Designing a minibinder against a Streptomycetaceae permease

The binder covers a patch of strands and loops on its target, a permease from Streptomycetaceae. Tryptophan, leucine and proline offer nonpolar surface there, among acidic and basic side chains. The binder is a helical protein of 87 residues that meets this patch with its third and fifth helices. All structures and binding effects here come from computation, not measurement.

Target sequence: MEDPGPRAVYLLFSEPTRPFGDDPTLDFLVKARGQWVAIETLVRTWDGDGLDTFLSSLAEDFRGWEGSRAWRSLERDLTLSAEHRPGGYVQVTWGIHDRPPSEEWHFETTTVHAAGEEMRNLAAEFRTFLTSTVE

Starting binder: RSYYDPEDLKNLTLEELIRLMFEIPKDDFDYEREQLGLSEEEFIELAKTNKNMLDKVMYMAGRKLEDDGLDEVYKKLKARFDELMNQ

Backbone model:
């Protein structure tokens, strides 16, 4: 994610790990940073929950789709909602959540990507990220 | 048959166990099934032959039971699951 200005919120993804070795559990950190925002949380997935595949599917449908397409992580701590907009771009709303059952808070921010190439690049970055676990 | 009765959990067949695990976290089951474009019966058949999927479903059912304060039910369900997976 690039930093588009002083009031922007940007997301950083880091430290993909497998906390239980051969177990499918794959964790990573998500940080939301901006002038008035500092959130850091651990996202738990089952082998990435197909985040990279979800993003690839959005890139494949560069001509558009009706309504919103959604993805969520295993523990629902990270969510994505994607809408195709006139003019050839995809609006992705990223949600960072307090896990069920507490669910006392959540934070959302929106990024915009050119349909096709920018979505393909995003998908490729996440594919690389999710396969580059650290110990 | 009550799936929360300890005697009922102890003797579940694999099919009965799978169906119970899908009903406990129904929302999570429906989400996973819809991502694959499968009917309920197709997804159950996939789970019978896919260890990764069975483990995921057991994880989701266990989380739901713990969230609902049903830890003893979870322990018995997990024990039966492990027993069936080691046959």
């Amino acid at each position: 994610m690039e930093d588009p200005g002083p009031r922007a919120v940007y997301l950083l993804f880091s430290e993909p790990t497998r906390p239980f070795g051969d177990d499918p559990t794959l964790d990573f950190l998500v940080k939301a940073r901006g002038q008035w925002v500092a959130i850091e949380t651990l996202v738990r997935t089952w082998d990435g929950d197909g985040l990279d595949t979800f993003l690839s599917s959005l890139a494949e449908d560069f001509r558009g789709w009706e309504g919103s397409r959604a993805w969520r992580s295993l523990e629902r701590d990270l969510t994505l909602s994607a809408e195709h907009r006139p003019g050839g771009y995809v609006q992705v709303t990223w949600g960072i959540h307090d896990r069920p059952p507490s669910e006392e808070w959540h934070f959302e921010t929106t990024t915009v990507h050119a349909a096709g190439e920018e979505m393909r690049n995003l998908a490729a970055e996440f594919r690389t990220f999710l396969t580059s676990t650290v110990e | 048959r009550s799936y929360y009765d300890p005697e009922d959990l102890k003797n579940l067949t694999l099919e009965e166990l799978i169906r119970l695990m899908f009903e406990i976290p129904k929302d999570d089951f429906d989400y996973e099934r819809e991502q694959l474009g499968l009917s309920e019966e197709e997804f159950i058949e996939l789970a019978k032959t896919n260890k990764n999927m069975l483990d995921k479903v057991m994880y989701m059912a266990g989380r739901k039971l713990e969230d609902d304060g049903l830890d003893e039910v979870y322990k018995k369900l997990k024990a039966r699951f492990d027993e069936l997976m080691n046959q």

Each step makes several swaps in the reference, meaning the best design so far, initially the starting binder. Residues belong to the binder unless marked as the target's.

Q: What does Arg63→Tyr + Lys64→Gln + Asp67→Phe do to complex formation?

A: Complex formation is predicted to be favoured, and this variant becomes the reference. On helix 5, Tyr63 trades arginine's salt bridge with target Glu75 for packing against it, and hydrogen-bonds to the backbone of target Pro100. Phe67 covers target Pro101 and Ser102, where aspartate meets only the proline. Aromatic rings plausibly suit this proline-bearing loop. Position 64 makes no lasting contact either way.

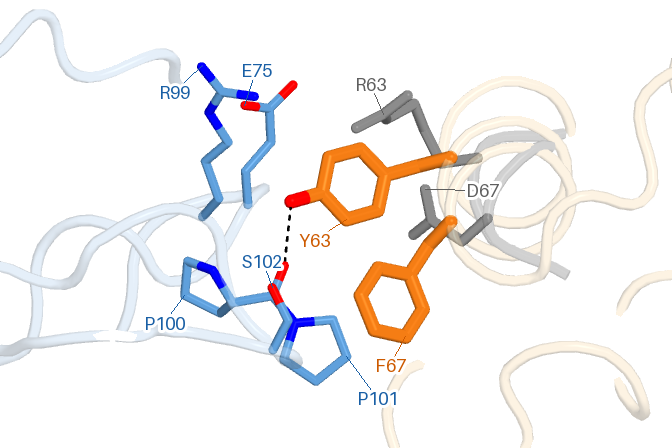
Arg63→Tyr and Asp67→Phe, with old side chains gray, new ones orange, and target Glu75 and Arg99 to Ser102 blue. Each close-up shows one of several predicted models, with close polar atoms joined by dashes; some don't hold up in repeat predictions, and the text doesn't count them.

Q: Is Asp28→Glu + Tyr59→Phe + Phe67→Met an upgrade?

A: No, a large predicted downgrade, with no reliable bound arrangement. In the reference, Asp28 on helix 3 pairs with target Arg72 and Arg76, while Tyr59 on helix 5 hydrogen-bonds to target Glu75. A longer acid or a missing hydroxyl might upset these contacts.

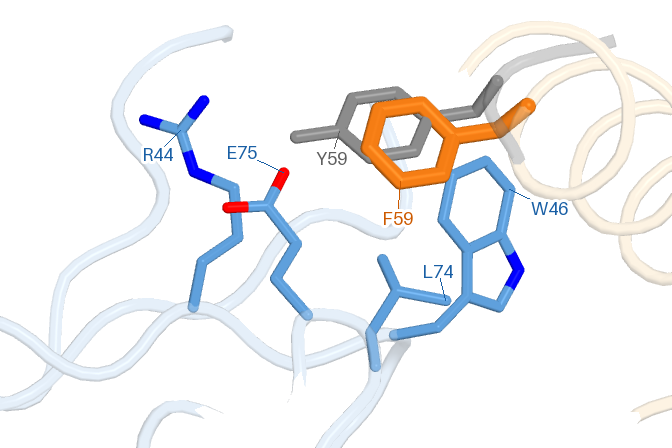
Tyr59→Phe beside target Arg44, Trp46, Leu74 and Glu75.

Q: Is it correct that Asp55→Lys + Met58→Arg outperforms the reference?

A: Correct; it is predicted to bind better, and both swaps carry forward. Lys55 keeps the packing against target Trp46 and adds a hydrogen bond to the backbone of target Asp22. Arg58 forms a salt bridge with target Asp23, where methionine has no steady partner. Positive charge on helix 5 appears to complement this acidic loop.

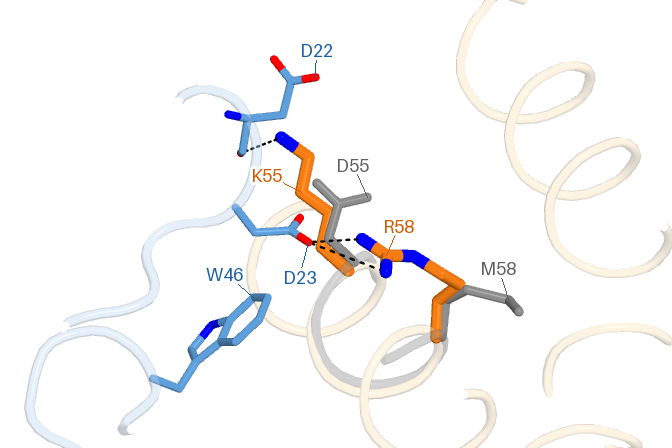
Asp55→Lys and Met58→Arg beside target Asp22, Asp23 and Trp46.

Q: Does Glu40→Pro + Asn50→Asp + Asp68→Glu disrupt association with the target?

A: No, predicted association is about the same, so the reference stays. These positions, in helix 4, a loop and helix 5, hold no steady target contact before or after.

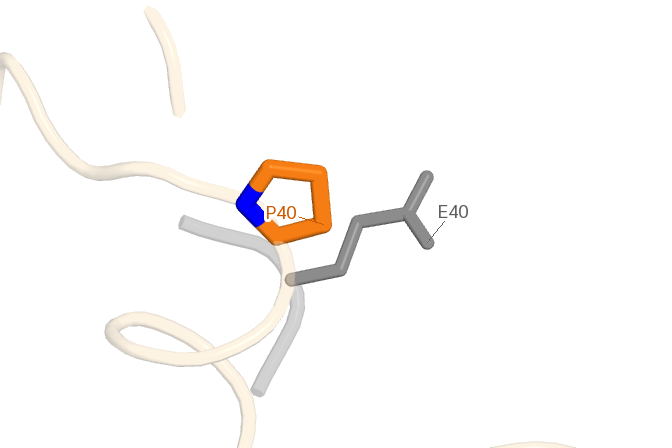
Glu40→Pro, with no target residue close enough to draw.

Q: How does Asn52→Gln + Tyr63→Trp affect complex formation?

A: It is predicted to be disfavoured. Asn52 on helix 5 hydrogen-bonds to target Trp46, whereas the longer glutamine only grazes target Pro24 and Trp46. Trp63 lies against target Glu75, Pro100 and Pro101 but lacks tyrosine's backbone hydrogen bond. Extra packing seems a poor substitute for the two bonds.

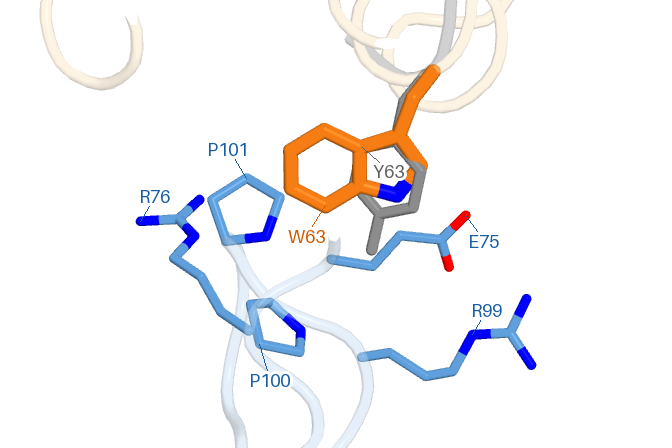
Tyr63→Trp beside target Glu75, Pro100 and Pro101.

Q: Is Ile44→Val + Asn50→Asp + Lys76→Glu an upgrade?

A: No, a steep downgrade in predicted binding. None of these positions, in helix 4, a loop and helix 6, engages the target, yet Arg58 loses its salt bridge with target Asp23. The contacts do not reveal why.

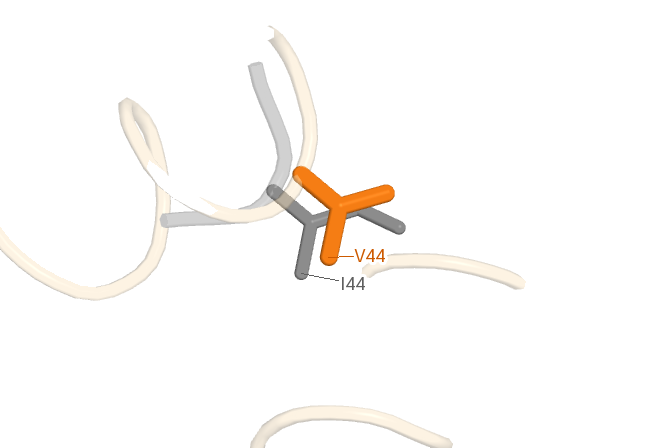
Ile44→Val, with no target residue within drawing range.

Q: Is it correct that Tyr31→Leu + Lys56→Arg + Phe67→Leu outperforms the reference?

A: Incorrect; it is predicted to underperform badly, and no dependable complex emerges. The leucines replace rings that rest on target Arg72 (Tyr31) and on target Pro101 and Ser102 (Phe67). Arg56 keeps the charge with which lysine pairs with target Asp49, so the lost rings are the likelier cause.

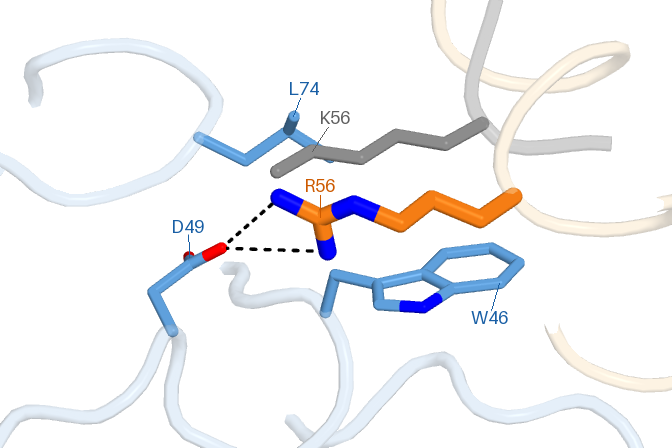
Lys56→Arg beside target Trp46, Asp49 and Leu74.

Q: Does Tyr31→Lys + Lys55→Arg + Lys56→His + Tyr63→Phe disrupt association?

A: Yes, severe disruption is predicted, leaving the binder's placement uncertain. Lys31 puts positive charge where a ring meets target Arg72, the mostly neutral His56 is an unlikely salt-bridge partner for target Asp49, and Phe63 has no hydroxyl to offer target Pro100. Any of these could contribute.

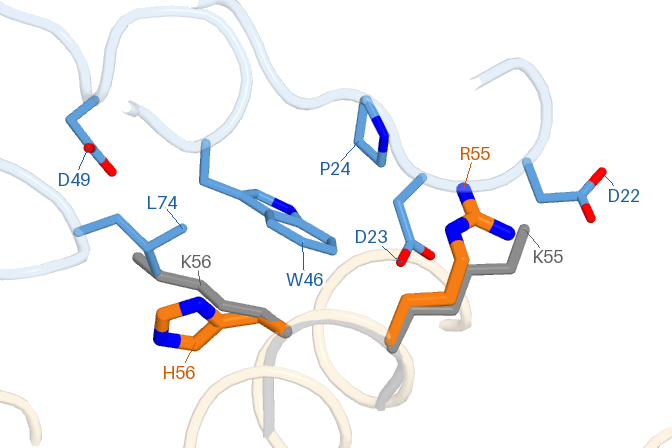
Lys56→His and Lys55→Arg, overlaid on the reference pose, near target Asp22, Trp46, Asp49 and Leu74.

Q: What happens to complex formation with Asp28→Tyr + Tyr31→Glu + Lys55→Ile + Tyr63→Arg?

A: It is predicted to be strongly disfavoured. Tyr28 exchanges two salt bridges for a hydrogen bond to the backbone of target Leu74, while Ile55 and Arg63 give up the bonds to target Asp22 and Pro100. New salt bridges, from Glu31 to target Arg76 and Arg63 to target Glu75, apparently cannot compensate.

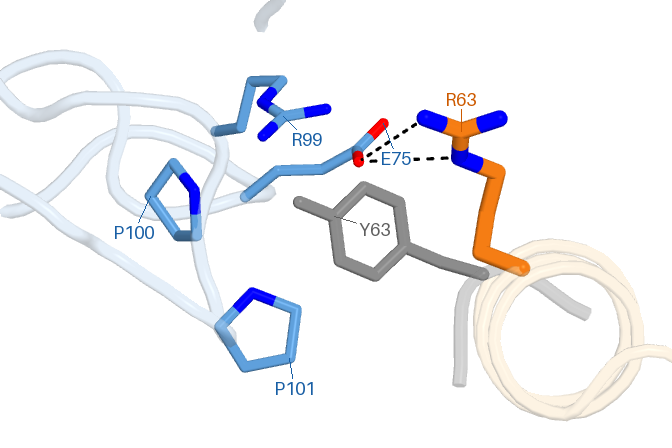
Tyr63→Arg beside target Glu75 and Arg99 to Pro101.

Q: Is Glu32→Asp + Ala79→Glu an upgrade?

A: No, the computed result is a large downgrade. Neither position, on helices 3 and 6, steadily touches the target. Lys55 loses its bond to target Asp22, but Asp28 and Tyr31 gain hydrogen bonds to target Arg72 and Ala70, so the contacts hardly explain such a drop.

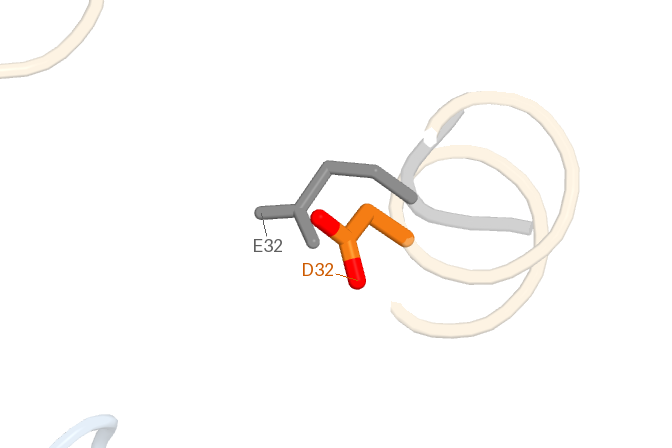
Glu32→Asp, with no target residue near enough to show.

Q: Is it correct that Leu14→Pro + Met21→Val + Tyr63→Arg + Phe67→Tyr outperforms the reference?

A: Incorrect; predicted binding is far worse. Arg63 bonds to target Glu75 and the Leu74 backbone, and Tyr67 takes over the hydrogen bond to target Pro100, but Arg58 lets go of target Asp23. Positions 14 and 21 lie off the interface in helix 2, which proline and valine, both poor helix formers, may destabilise.

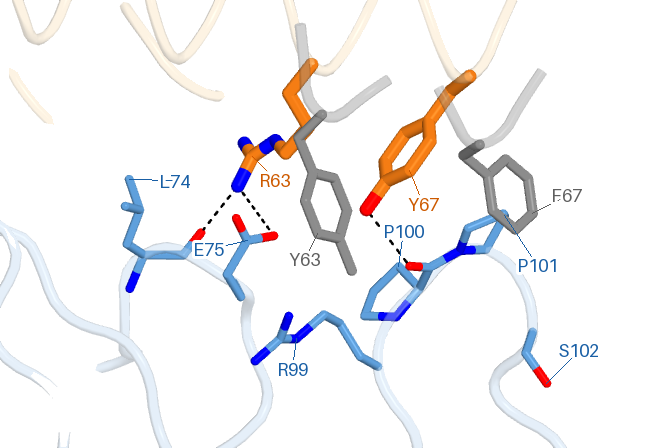
Tyr63→Arg and Phe67→Tyr beside target Leu74, Glu75, Pro100 and Pro101.

Q: Does Tyr31→Leu + Lys55→Ala + Arg58→Phe + Tyr63→Trp disrupt association?

A: Yes, modelled association suffers greatly, and the new contacts cannot be read with confidence. Both positive side chains facing target Asp22 and Asp23 are gone, along with the tyrosines that meet target Arg72 and Pro100. That probably removes too many anchors at once.

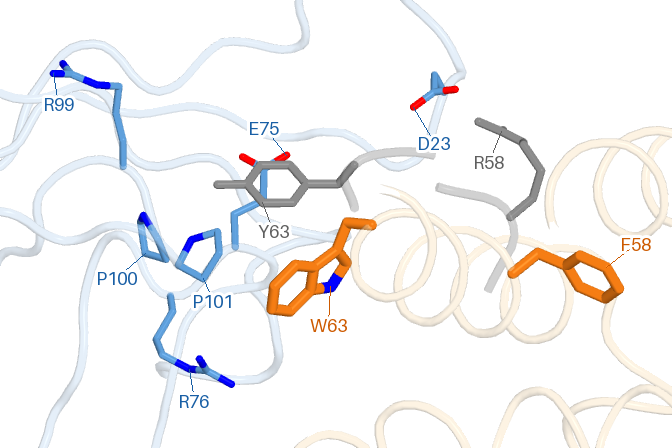
Tyr63→Trp and Arg58→Phe with target Asp23, Glu75, Pro100 and Pro101.

Q: How does complex formation respond to Lys55→Arg + Lys56→Glu + Met60→Leu + Phe67→Trp?

A: It is predicted to be heavily disfavoured, with no trustworthy docking. Glu56 puts an acid where lysine pairs with target Asp49, so repulsion is plausible. Replacing Met60, which rests on target Leu74, or enlarging residues 55 and 67 may also matter.

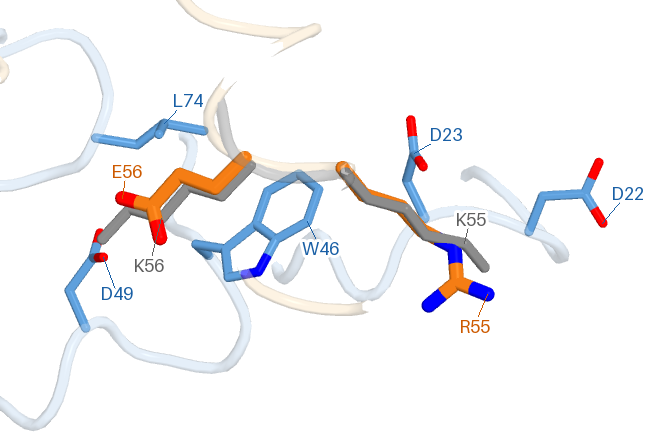
Lys56→Glu and Lys55→Arg, overlaid on the reference pose, near target Asp22, Trp46, Asp49 and Leu74.

Q: Is Asp28→Ala + Tyr31→Met + Lys55→Tyr + Tyr63→Leu an upgrade?

A: No, a major predicted downgrade. Met31, Tyr55 and Leu63 still lean on target Arg72, Trp46 and Glu75 respectively. However, Ala28 makes neither of aspartate's salt bridges, and the hydrogen bonds to target Asp22 and Pro100 vanish. Packing alone seems insufficient on this polar surface.

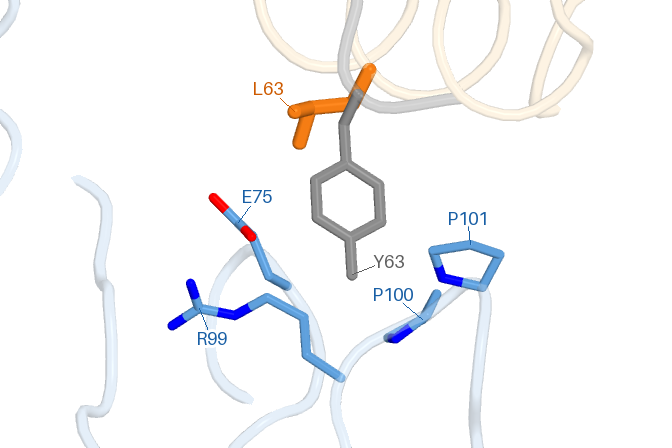
Tyr63→Leu beside target Glu75 and Arg99 to Pro101.

Q: Is it correct that Arg58→Glu + Phe67→Ala outperforms the reference?

A: Incorrect; it is expected to underperform by a wide margin. Glu58 loses target Asp23, as like charges would suggest, and the small Ala67 reaches target Pro101 but no longer Ser102. Hydrogen bonds from Lys55 to target Asp22 and from Tyr59 to target Arg44 also disappear.

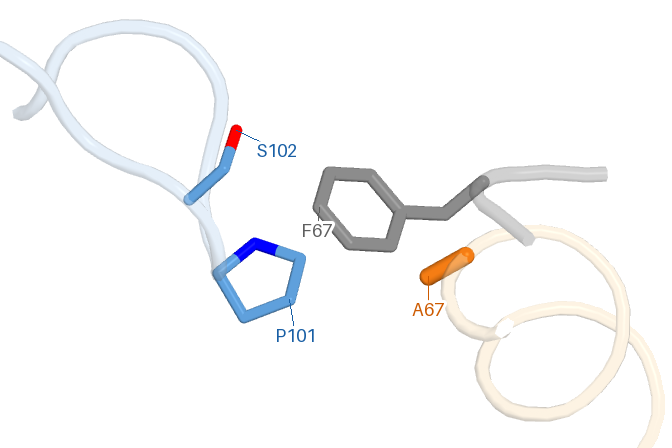
Phe67→Ala beside target Pro101 and Ser102.

Q: Does Tyr31→Phe + Tyr63→Arg disrupt association?

A: Yes, association is predicted to weaken. Phe31 preserves the packing against target Arg72. Arg63 bonds to target Glu75 and the Leu74 backbone, but loses target Pro100 and sits near the like-charged target Arg76, while Tyr59 loses its bond to target Arg44. These costs seem to outweigh contacts gained elsewhere.

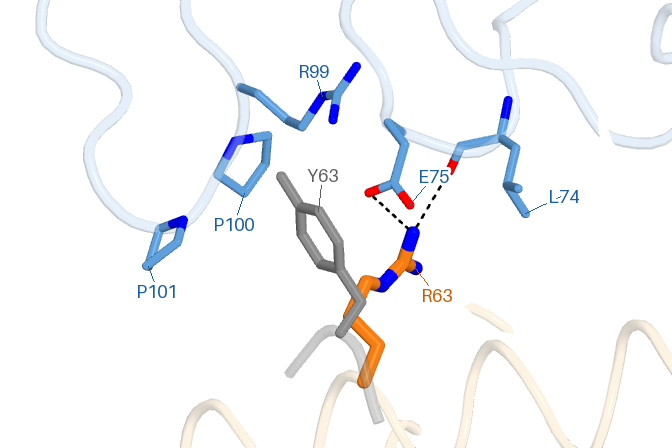
Tyr63→Arg beside target Leu74, Glu75 and Arg99 to Pro101.

Q: What does Tyr31→Ala + Asn52→His + Tyr59→Ser do to complex formation?

A: It is predicted to be sharply disfavoured, without a convincing bound structure. In the reference, Tyr59 lies across target Trp46, Leu74 and Glu75, a span that serine is probably too short to cover. The variant also removes the ring against target Arg72 and the asparagine bonded to target Trp46.

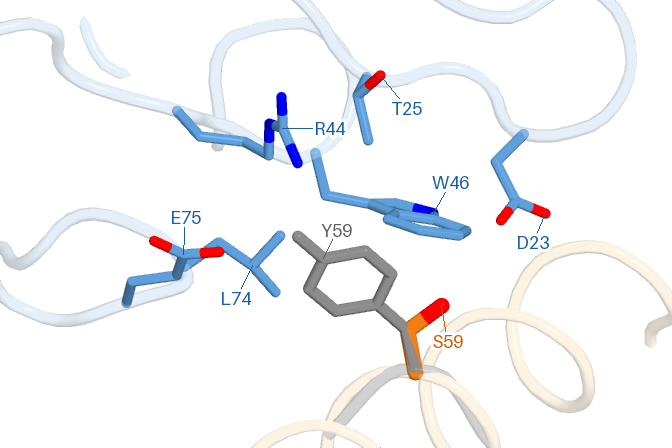
Tyr59→Ser, overlaid on the reference pose, near target Arg44, Trp46, Leu74 and Glu75.

Q: Is Asn52→Gly + Arg58→Glu an upgrade?

A: No, modelled binding takes a large downgrade. Gly52 merely brushes target Trp46 instead of hydrogen-bonding to it, and Glu58 abandons target Asp23. Lys55 and Lys56 also lose their bonds to target Asp22 and Asp49, suggesting that this whole stretch of helix 5 sits less well.

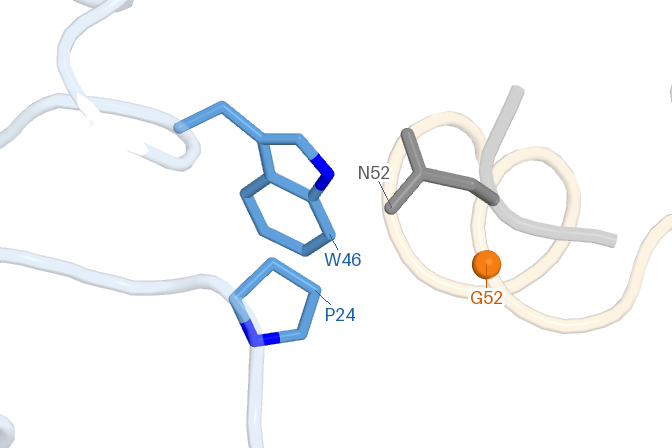
Asn52→Gly beside target Pro24 and Trp46.

Q: Is it correct that Glu32→Asp + Asn50→Asp + Met53→Gln + Lys56→Arg outperforms the reference?

A: Correct; it is predicted to bind better and becomes the reference. Asp32 gains a salt bridge with target Arg72, while Asp28 and Gln35 add backbone-mediated hydrogen bonds to target Arg72 and Ala70. Arg56 keeps lysine's contacts with target Trp46, Leu74 and Asp49, and positions 50 and 53 have no steady partners. The new helix 3 contacts may explain the gain, but Glu32→Asp and Lys56→Arg each also appear in a much poorer variant, so neither earns the credit alone.

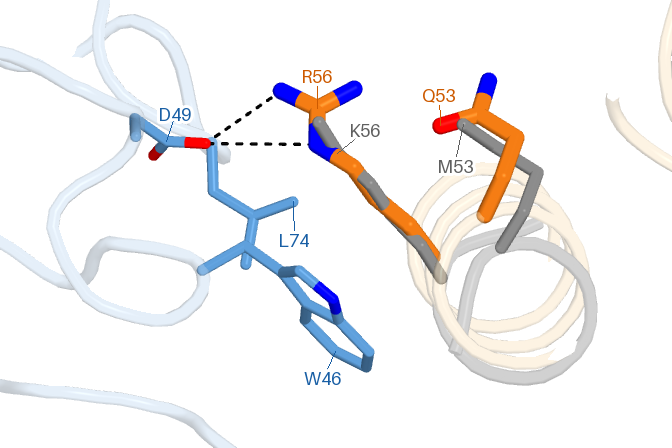
Lys56→Arg and Met53→Gln with target Trp46, Asp49 and Leu74.

The best design overall carries Glu32→Asp + Asn50→Asp + Met53→Gln + Asp55→Lys + Lys56→Arg + Met58→Arg + Arg63→Tyr + Lys64→Gln + Asp67→Phe. It is predicted to bind far better than the starting binder, with a confidently modelled interface.

Final binder: RSYYDPEDLKNLTLEELIRLMFEIPKDDFDYDREQLGLSEEEFIELAKTDKNQLKRVRYMAGYQLEFDGLDEVYKKLKARFDELMNQ

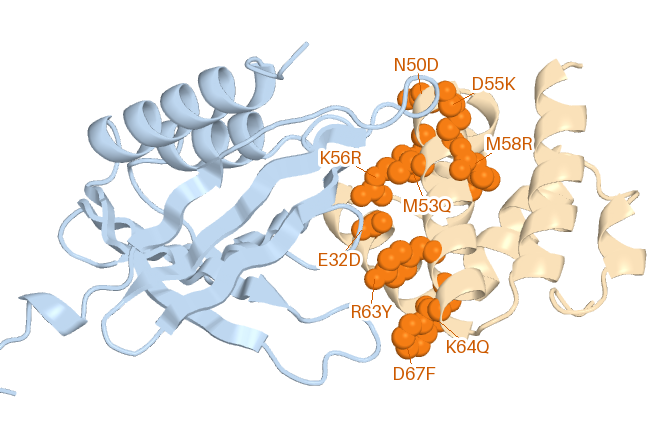
The final complex, with the target pale blue, the binder pale orange and side chains that differ from the start as orange spheres.

Because every step combines swaps, the preferences at single positions are inferences. Along helix 5, the predictions favour positive side chains facing the target's acidic loops: Lys55 at the backbone of target Asp22, Arg58 at target Asp23, and arginine or lysine at 56 for target Asp49. In the centre they favour keeping Asn52 bonded to target Trp46, Met60 against target Leu74, and Tyr59, which covers both of those target residues and hydrogen-bonds to target Arg44 and Glu75. The target's Pro100 to Ser102 loop suits the rings of Tyr63 and Phe67, with the tyrosine also supplying a hydrogen bond.

On helix 3, the predictions favour surrounding target Arg72 with the ring of Tyr31 and short acids: Asp28, which also pairs with target Arg76, and, in the final combination, Asp32. Gln35 adds a polar link to target Ala70. They argue against acids at 56 or 58, arginine at 63, shrinking the interface aromatics, and trading hydrogen bonds or salt bridges for bare packing. Swaps in the supporting helices also call for care, since predicted binding can fall sharply even when no altered residue touches the target.